# Substitutions in an antibody Fv directed at an acyl carrier protein

The target is an acyl carrier protein from Actinomycetes.

Target sequence: MNAIEDRLAHLLTTRFGLTTGDLHRDATFADLEIDSISLVELAVISESEFGVALGEDEFTKDHTLRTAAELLAGKGARV

Starting Fv, numbered sequentially along each chain: VH: EVQLQESGAELMKPGASVKISCKATGYTSTNKEMEWIKQRPGHSLEWIGEIDIESGDTYYNEKVKGKVTFTADASSNTAYMQLSSLTSEDSAVYYCARIQNGNFYWGQGTTLTVSS VL: DIELTQSPATLSVTPGDSVSLSCRASQSVGKILHWYQQKSHESPRLLIKYRNRLVSGIPSRFSGSGSGTDFTLSINSVETEDFGVYFCQQSQGRVWTFGGGTKLDIK

In silico complex, binder last:
């Protein structure tokens, strides 16, 4: 996983109670059983963590760690 | 929808080399890894390794060390697997596979027969 | 490598029966376990991803459960089209491994 993916995975484990061993970079957030409220919260946290402008609806259940990290990178996120 | 098209069946003699291709068509994402899997007749599936089609980075199963070489052509979204010094143990169906946007895609398989 | 052991090796059933197929991992794979069906001379067909996520287009009589080291594929009311071999596969680590398969025979 790249550095942005690692930070997102860290947020999921520390803030959302997911277990590291259950994560895969290409599993969708739906596959990880992350609900809509948690996705909104993840977007809000990610905006602050990565210093990027991120709408509450920009992370969807069809995103993966890989594609969410690509979205953040496209908005200028750095580690 | 993503489709993985593999090259046609091969009949080869022991000691030869062969190159199998896998072309991805349809919508493709930034996920550029292509997986290769072997299945001998009557056996389960065995993962051979992966290649990143964009970077050319490879990772091989230790069991195939020295037998297999992956290459890729990013402009045609095609992965290649070369098998060298063929023996009867290499007779199998070879699949390419890809995980893209949470979906799993498999090629149709390439049958390789090695006989004298 | 993470070894996957499937049981039973062969299961003979009558259409309408319900069955459970077992996959046991040599170490924890969390939820990162997938189930395939393979019929003679065909590519593997993904049924269940990430232990219990039914793939689009797969009949709802298929379901999966488990986590860590013990996983089950269940088929409720087996149909004649369900015969074939079933494989589990893990991708928790970088190296993929597959189980030896369970052959489902229809009487």
């Amino acid at each position: 996983m790249n550095a942005i993916e690692d930070r997102l995975a860290h947020l999921l484990t520390t803030r959302f109670g997911l277990t590291t061993g259950d994560l895969h970079r290409d599993a969708t957030f739906a596959d990880l059983e992350i609900d809509s409220i948690s996705l909104v919260e993840l977007a809000v946290i990610s905006e602050s963590e990565f210093g990027v402008a991120l709408g509450e609806d920009e992370f969807t259940k069809d995103h993966t760690l890989r594609t969410a990290a690509e979205l953040l990178a496209g908005k200028g996120a750095r580690v | 929808e993503v489709q993985l098209q593999e090259s046609g069946a091969e009949l080869m003699k022991p000691g030869a080399s062969v190159k199998i291709s896998c072309k991805a068509t349809g919508y493709t994402s930034t996920n550029k890894e292509m997986e290769w899997i072997k299945q001998r007749p009557g056996h389960s599936l065995e993962w051979i390794g992966e290649i990143d089609i964009e970077s050319g980075d490879t990772y091989y199963n230790e069991k195939v060390k020295g037998k297999v070489t992956f290459t890729a052509d990013a402009s045609s979204n095609t992965a290649y697997m070369q098998l060298s010094s063929l023996t009867s143990e290499d007779s199998a169906v070879y699949y390419c596979a890809r995980i893209q946007n949470g979906n799993f895609y498999w090629g149709q398989g390439t049958t390789l027969t090695v006989s004298s | 490598d993470i070894e996957l052991t499937q049981s039973p090796a062969t299961l003979s059933v009558t259409p309408g029966d319900s069955v459970s197929l077992s996959c046991r991992a040599s170490q924890s794979v969390g939820k990162i376990l997938h189930w395939y069906q393979q019929k003679s001379h065909e590519s593997p067909r993904l049924l269940i991803k990430y232990r219990n996520r039914l793939v689009s287009g797969i009949p709802s009589r298929f379901s999966g459960s488990g986590s860590g080291t013990d996983f089950t594929l269940s088929i409720n009311s087996v149909e004649t089209e369900d015969f074939g071999v079933y494989f589990c596969q893990q991708s928790q680590g970088r190296v993929w491994t597959f189980g030896g398969g369970t052959k489902l025979d229809i009487k």

All structures and outcomes described here are computational predictions of the interface, not measurements.

## 1. Heavy 102 and light 52

The first mutant combines G to R at heavy position 102 with N to S at light position 52, and it scores far below the starting design. Heavy G102, in CDR-H3, grazes target D26, T28 and T64, while light N52, in CDR-L2, just reaches target E33. The mutant cannot be placed reliably on the target. Arginine may crowd the space around the glycine, but neither substitution is tested alone.

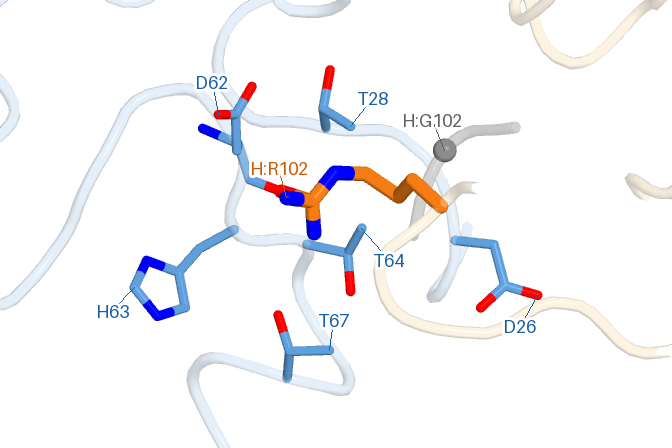
G to R at heavy position 102, with the old residue gray, the new one orange and target residues including D26, T28 and T64 blue. Each close-up shows one of several predicted models, with close polar atoms joined by dashes; a bond that most other predictions lack is treated as absent in the text.

## 2. Heavy 99 and 101

Together, I to L at heavy position 99 and N to G at heavy position 101 are predicted to impair binding severely. In the starting CDR-H3, heavy I99 rests against target D26, and heavy N101 brushes target T28 and T67. No dependable complex emerges for the mutant, so altered packing and a more flexible loop both remain possible causes.

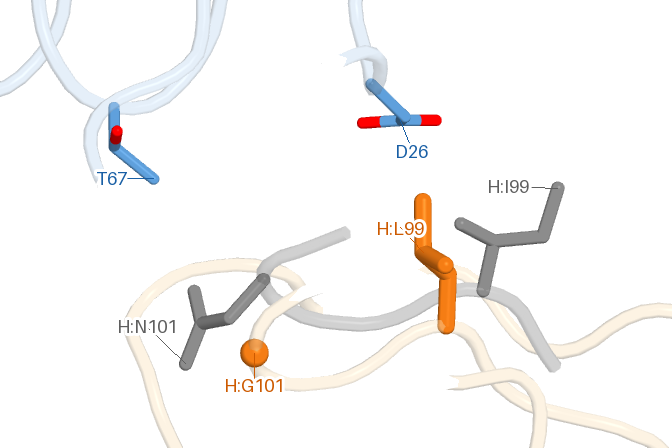
I to L at heavy position 99 and N to G at heavy position 101, with target D26 and T67.

## 3. Heavy 31

With N to W at heavy position 31, the design scores below the start. Both side chains lie against target R66 from CDR-H1, so the large ring finds no new partner. Elsewhere, light N52 gains a hydrogen bond to target E33, and light R53 meets target A30. These contacts do not explain the decline.

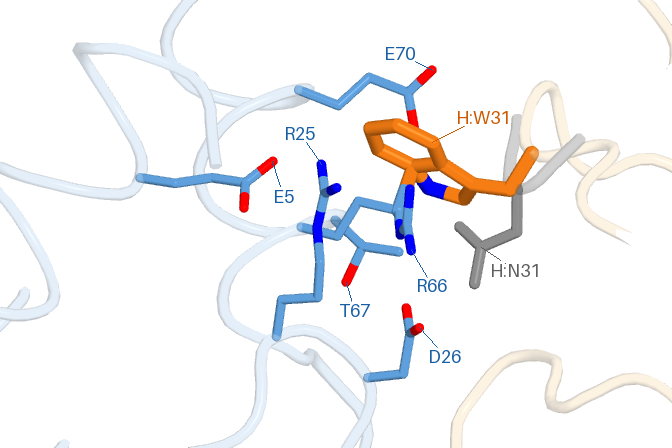
N to W at heavy position 31, near target R66, T67 and E70.

## 4. Light 32

Changing I to G at light position 32 is predicted to impair binding greatly. The isoleucine, in CDR-L1, packs against target D22 and H24, and without it the complex is uncertain. Glycine probably leaves a gap over these residues and may also loosen the loop.

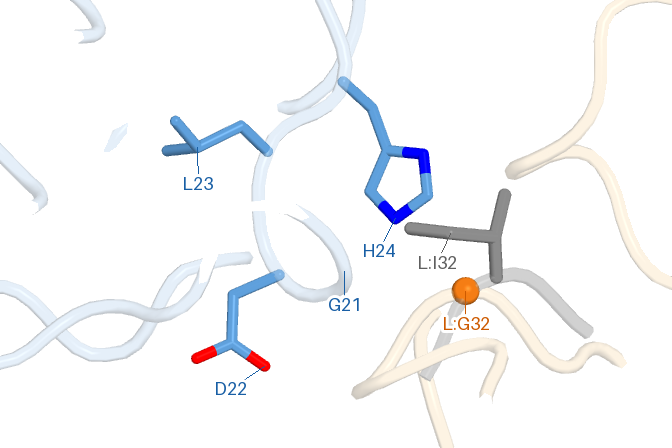
I to G at light position 32, with target G21, D22, L23 and H24.

## 5. Light 30

The mutant with G to R at light position 30 scores far below the starting design, which remains the running best. This CDR-L1 glycine skims the helical target residues G21 and D22, whereas the mutant has no convincing placement. Although target D22 offers an opposite charge, arginine may be too bulky here, or the loop may need a backbone shape that favors glycine.

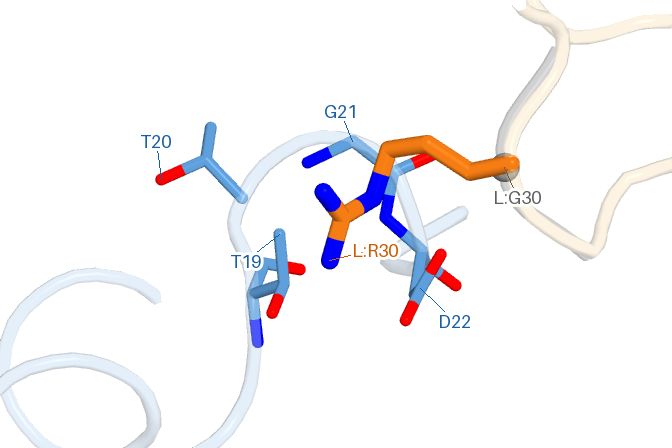
G to R at light position 30, laid onto the earlier design's pose beside target T19 to D22.

## 6. Light 31

Substituting K to R at light position 31 is predicted to improve binding, and this mutant becomes the running best. Like the lysine, the CDR-L1 arginine lies against target D22, hydrogen-bonds to it through the backbone and forms a salt bridge with target E33. It also packs against target E33 and hydrogen-bonds to the backbone of target D31. Its broad guanidinium group plausibly helps by reaching several acceptors at once. Nearby, target E33 loses its salt bridge with light R51 and gains a hydrogen bond from light N52.

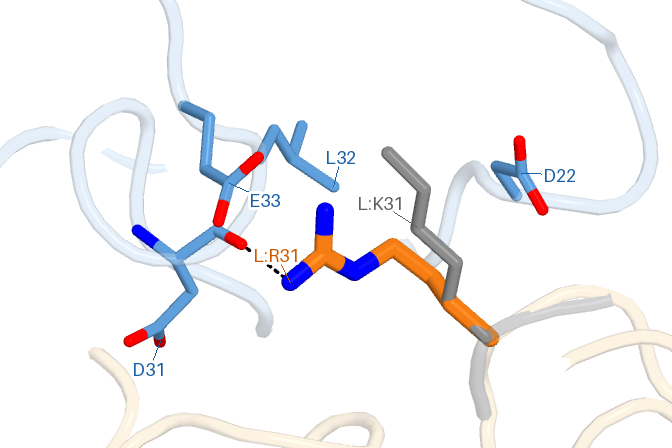
K to R at light position 31, with target D22, D31, L32 and E33.

## 7. Light 91

Adding S to D at light position 91 gives a mutant that scores above the running best, and the substitution is carried forward with light R31. The serine, in CDR-L3, hardly reaches target H24. Aspartate hydrogen-bonds to that histidine through both side chain and backbone, although light Q92 stops packing against target G21. A carboxylate is a good acceptor for an imidazole ring, which may account for the gain.

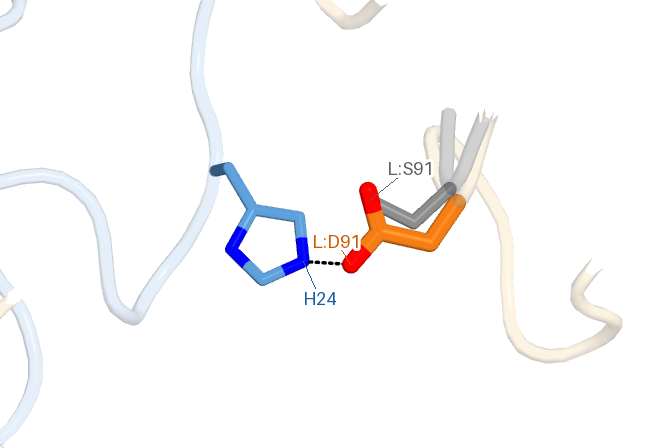
S to D at light position 91, with target H24.

## 8. Heavy 99

On its own, I to L at heavy position 99 scores below the running best. Leucine still sits against target D26, but the main-chain hydrogen bond between heavy G102 and target D26, present in the running best, disappears. Heavy T30 gains a hydrogen bond to target E70, apparently without making up the loss. Moving the side-chain branch may shift CDR-H3 enough to spoil its backbone pairing.

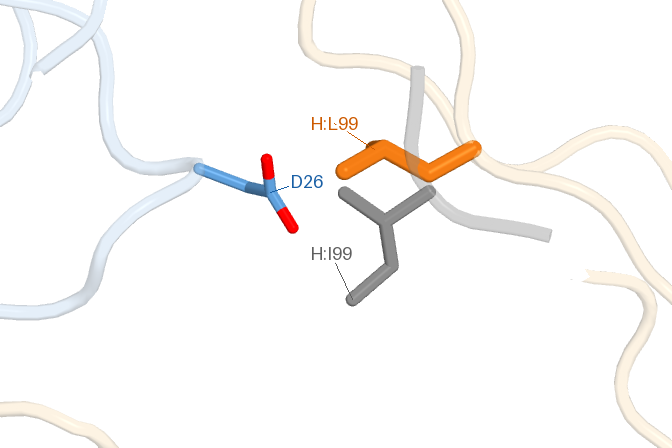
I to L at heavy position 99, with target D26.

## 9. Light 30

G to R at light position 30, now made alongside light R31 and D91, is again predicted to impair binding severely. The glycine still lies at the edge of target G21 and D22, and arginine again leaves the complex unresolved. The repetition suggests a local constraint that the retained substitutions do not relieve.

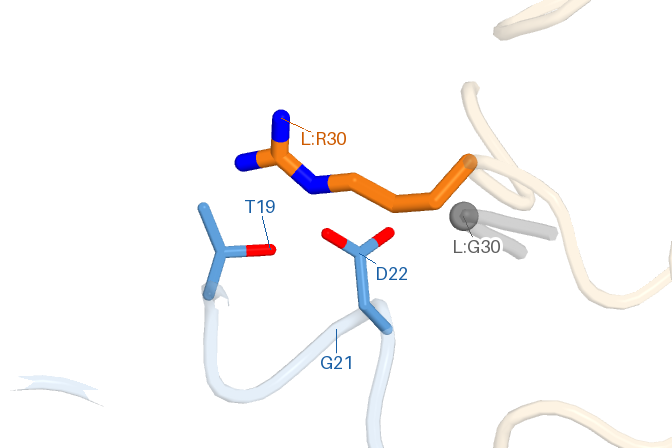
G to R at light position 30, with target T19, G21 and D22.

## 10. Heavy 102 and light 53

Pairing G to Y at heavy position 102 with R to H at light position 53 yields a mutant that scores far below the running best. Beforehand, heavy G102 pairs with the backbone of target D26. Light R53, in CDR-L2, hydrogen-bonds to the backbone of target A30 and lies against target D31 in a salt bridge. The mutant gives no trustworthy arrangement. Tyrosine may crowd CDR-H3, and histidine largely gives up the charge, but their effects cannot be separated here.

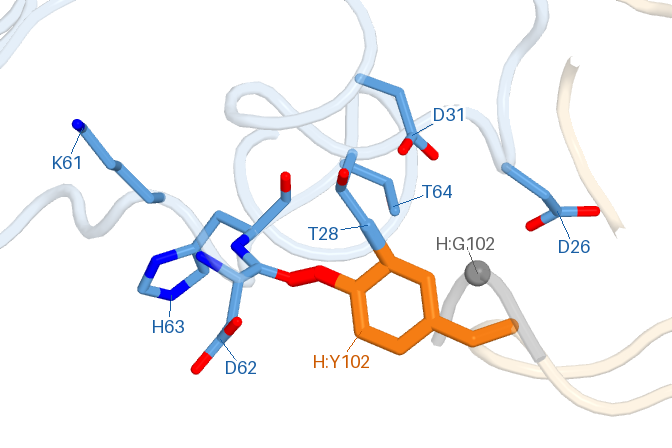
G to Y at heavy position 102, with target residues including D26, T28 and T64.

## 11. Light 49

A large loss of binding is predicted for K to N at light position 49. Although it belongs to the framework, this lysine packs against target D31 and forms a salt bridge with it. The mutant's contacts cannot be assigned with confidence, but a short, neutral asparagine presumably lacks both the reach and the charge for that role.

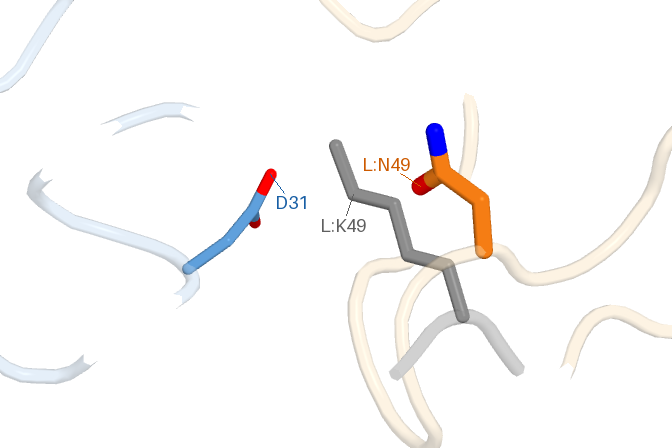
K to N at light position 49, with target D31.

## 12. Heavy 32 and 101

The combination of K to Y at heavy position 32 and N to D at heavy position 101 scores above the running best, and both substitutions are kept. In CDR-H1, the lysine has no lasting partner, whereas tyrosine packs against target R66. Heavy D101, like the asparagine, only grazes target T28, T64 and T67, and now also target D26. Heavy N31 gains a backbone hydrogen bond to target R66, while light D91 loses its backbone bond to target H24 and heavy E33 comes close to the like-charged target D26. An aromatic ring plausibly suits target R66 better than another positive charge, though neither substitution can be credited individually.

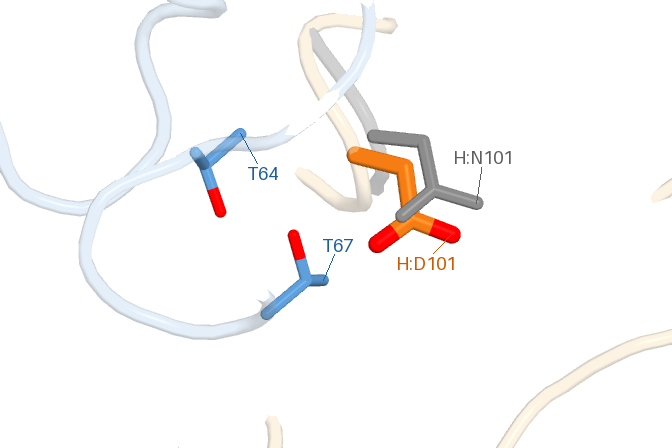
N to D at heavy position 101, with target T64 and T67.

## 13. Heavy 55

S to D at heavy position 55 leaves predicted binding essentially unchanged and is not retained. Neither residue makes a persistent contact from this CDR-H2 site, so the added charge probably lies too far away to matter. Heavy T30 gains packing against target E70 without evident benefit.

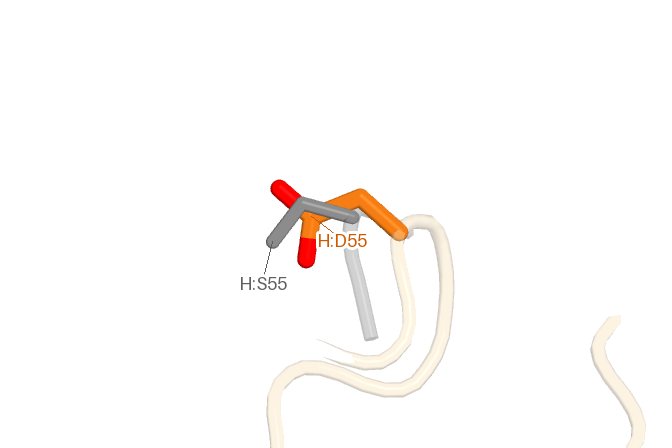
S to D at heavy position 55, with no target residue near enough to draw.

## 14. Light 50

The mutant carrying Y to G at light position 50 scores far below the running best. This CDR-L2 tyrosine spreads across target H24, A27 and D31, bridging a loop and the adjoining helix. No reliable complex is found without it, probably because glycine removes that broad packing surface.

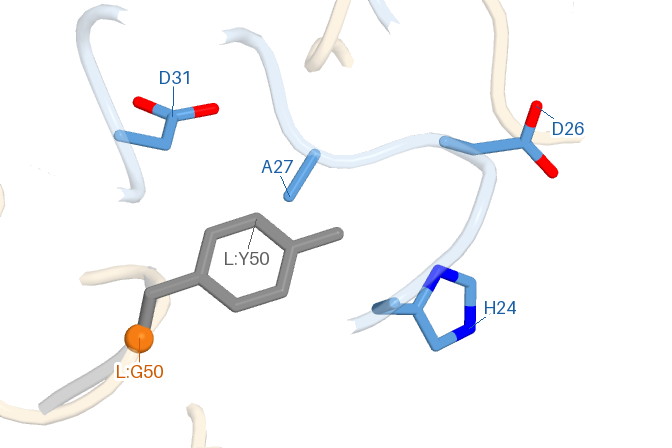
Y to G at light position 50, laid onto the earlier design's pose with target H24, D26, A27 and D31.

## 15. Heavy 102

G to P at heavy position 102 is predicted to impair binding sharply. Glycine's backbone hydrogen bond with target D26 is lost, and proline makes no stable contact in its place. Heavy D101 now packs against target T28 and approaches the like-charged target D62. Heavy N31 replaces heavy Y32 in packing against target R66, and light N52 loses its bond to target E33. Proline lacks an amide hydrogen and restricts the backbone, so it may both prevent the pairing and distort the loop.

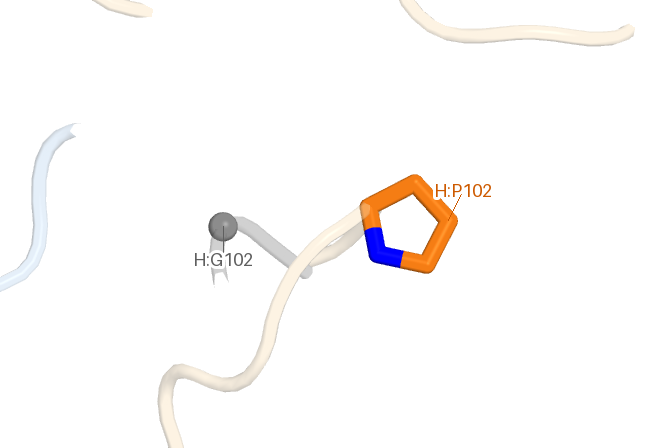
G to P at heavy position 102, with the old binder laid onto the new pose and no target residue near enough to draw.

## 16. Light 53

With R to G at light position 53, the mutant scores about level with the running best, which keeps its arginine. Glycine gives up the contacts with target A30 and D31, while light R51 gains a salt bridge to target E33 that may compensate. This tolerance hints that heavy Y102 is the greater problem in mutant 10, although light H53 is never tested alone.

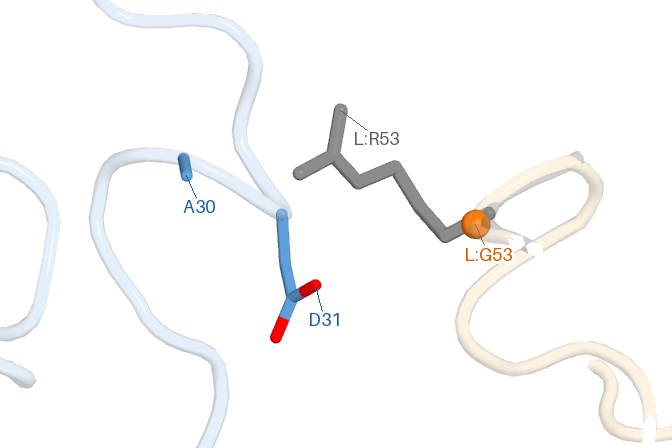
R to G at light position 53, with target A30 and D31.

## 17. Light 52

N to R at light position 52 makes little difference to predicted binding and is not carried forward. The hydrogen bond to target E33 becomes a salt bridge, and light R51 also pairs with that glutamate. Light R31 shifts its packing from target E33 to target L32, whose backbone it now hydrogen-bonds, while light Y50 stops packing against target H24. The gains and losses appear to cancel.

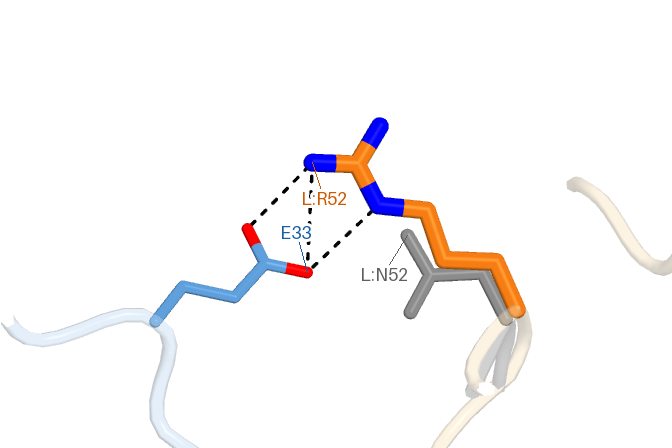
N to R at light position 52, with target E33.

## The resulting design and the target's preferences

The best design overall is mutant 12, which scores far above the start. It carries K to R at light position 31, S to D at light position 91, K to Y at heavy position 32 and N to D at heavy position 101.

Final sequence: VH: EVQLQESGAELMKPGASVKISCKATGYTSTNYEMEWIKQRPGHSLEWIGEIDIESGDTYYNEKVKGKVTFTADASSNTAYMQLSSLTSEDSAVYYCARIQDGNFYWGQGTTLTVSS VL: DIELTQSPATLSVTPGDSVSLSCRASQSVGRILHWYQQKSHESPRLLIKYRNRLVSGIPSRFSGSGSGTDFTLSINSVETEDFGVYFCQQDQGRVWTFGGGTKLDIK

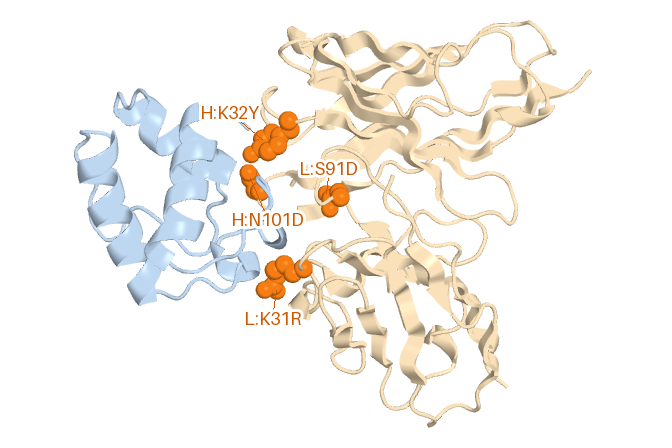
The final complex, with the target pale blue, the binder pale orange and side chains that differ from the start as orange spheres.

The predictions favor long, positive side chains facing the target's acidic patch: lysine at light position 49 for target D31, and arginine at light position 31 for target E33. Around target H24, they favor substantial packing from light I32 and Y50, with aspartate as an acceptor at light position 91. On the heavy chain, acidic E33 pairs with target R25 and R66, while aromatic heavy Y32 and acidic heavy D101 are supported only as a pair. Target D26 is best served by isoleucine at heavy position 99 and a glycine backbone at heavy position 102.

The same predictions argue against replacing glycine at heavy position 102, placing arginine at light position 30 or tryptophan at heavy position 31, removing the side chains of light I32 and Y50, and trading light K49 for a short, neutral residue. Charge at light positions 52 and 53 or heavy position 55 appears to matter little.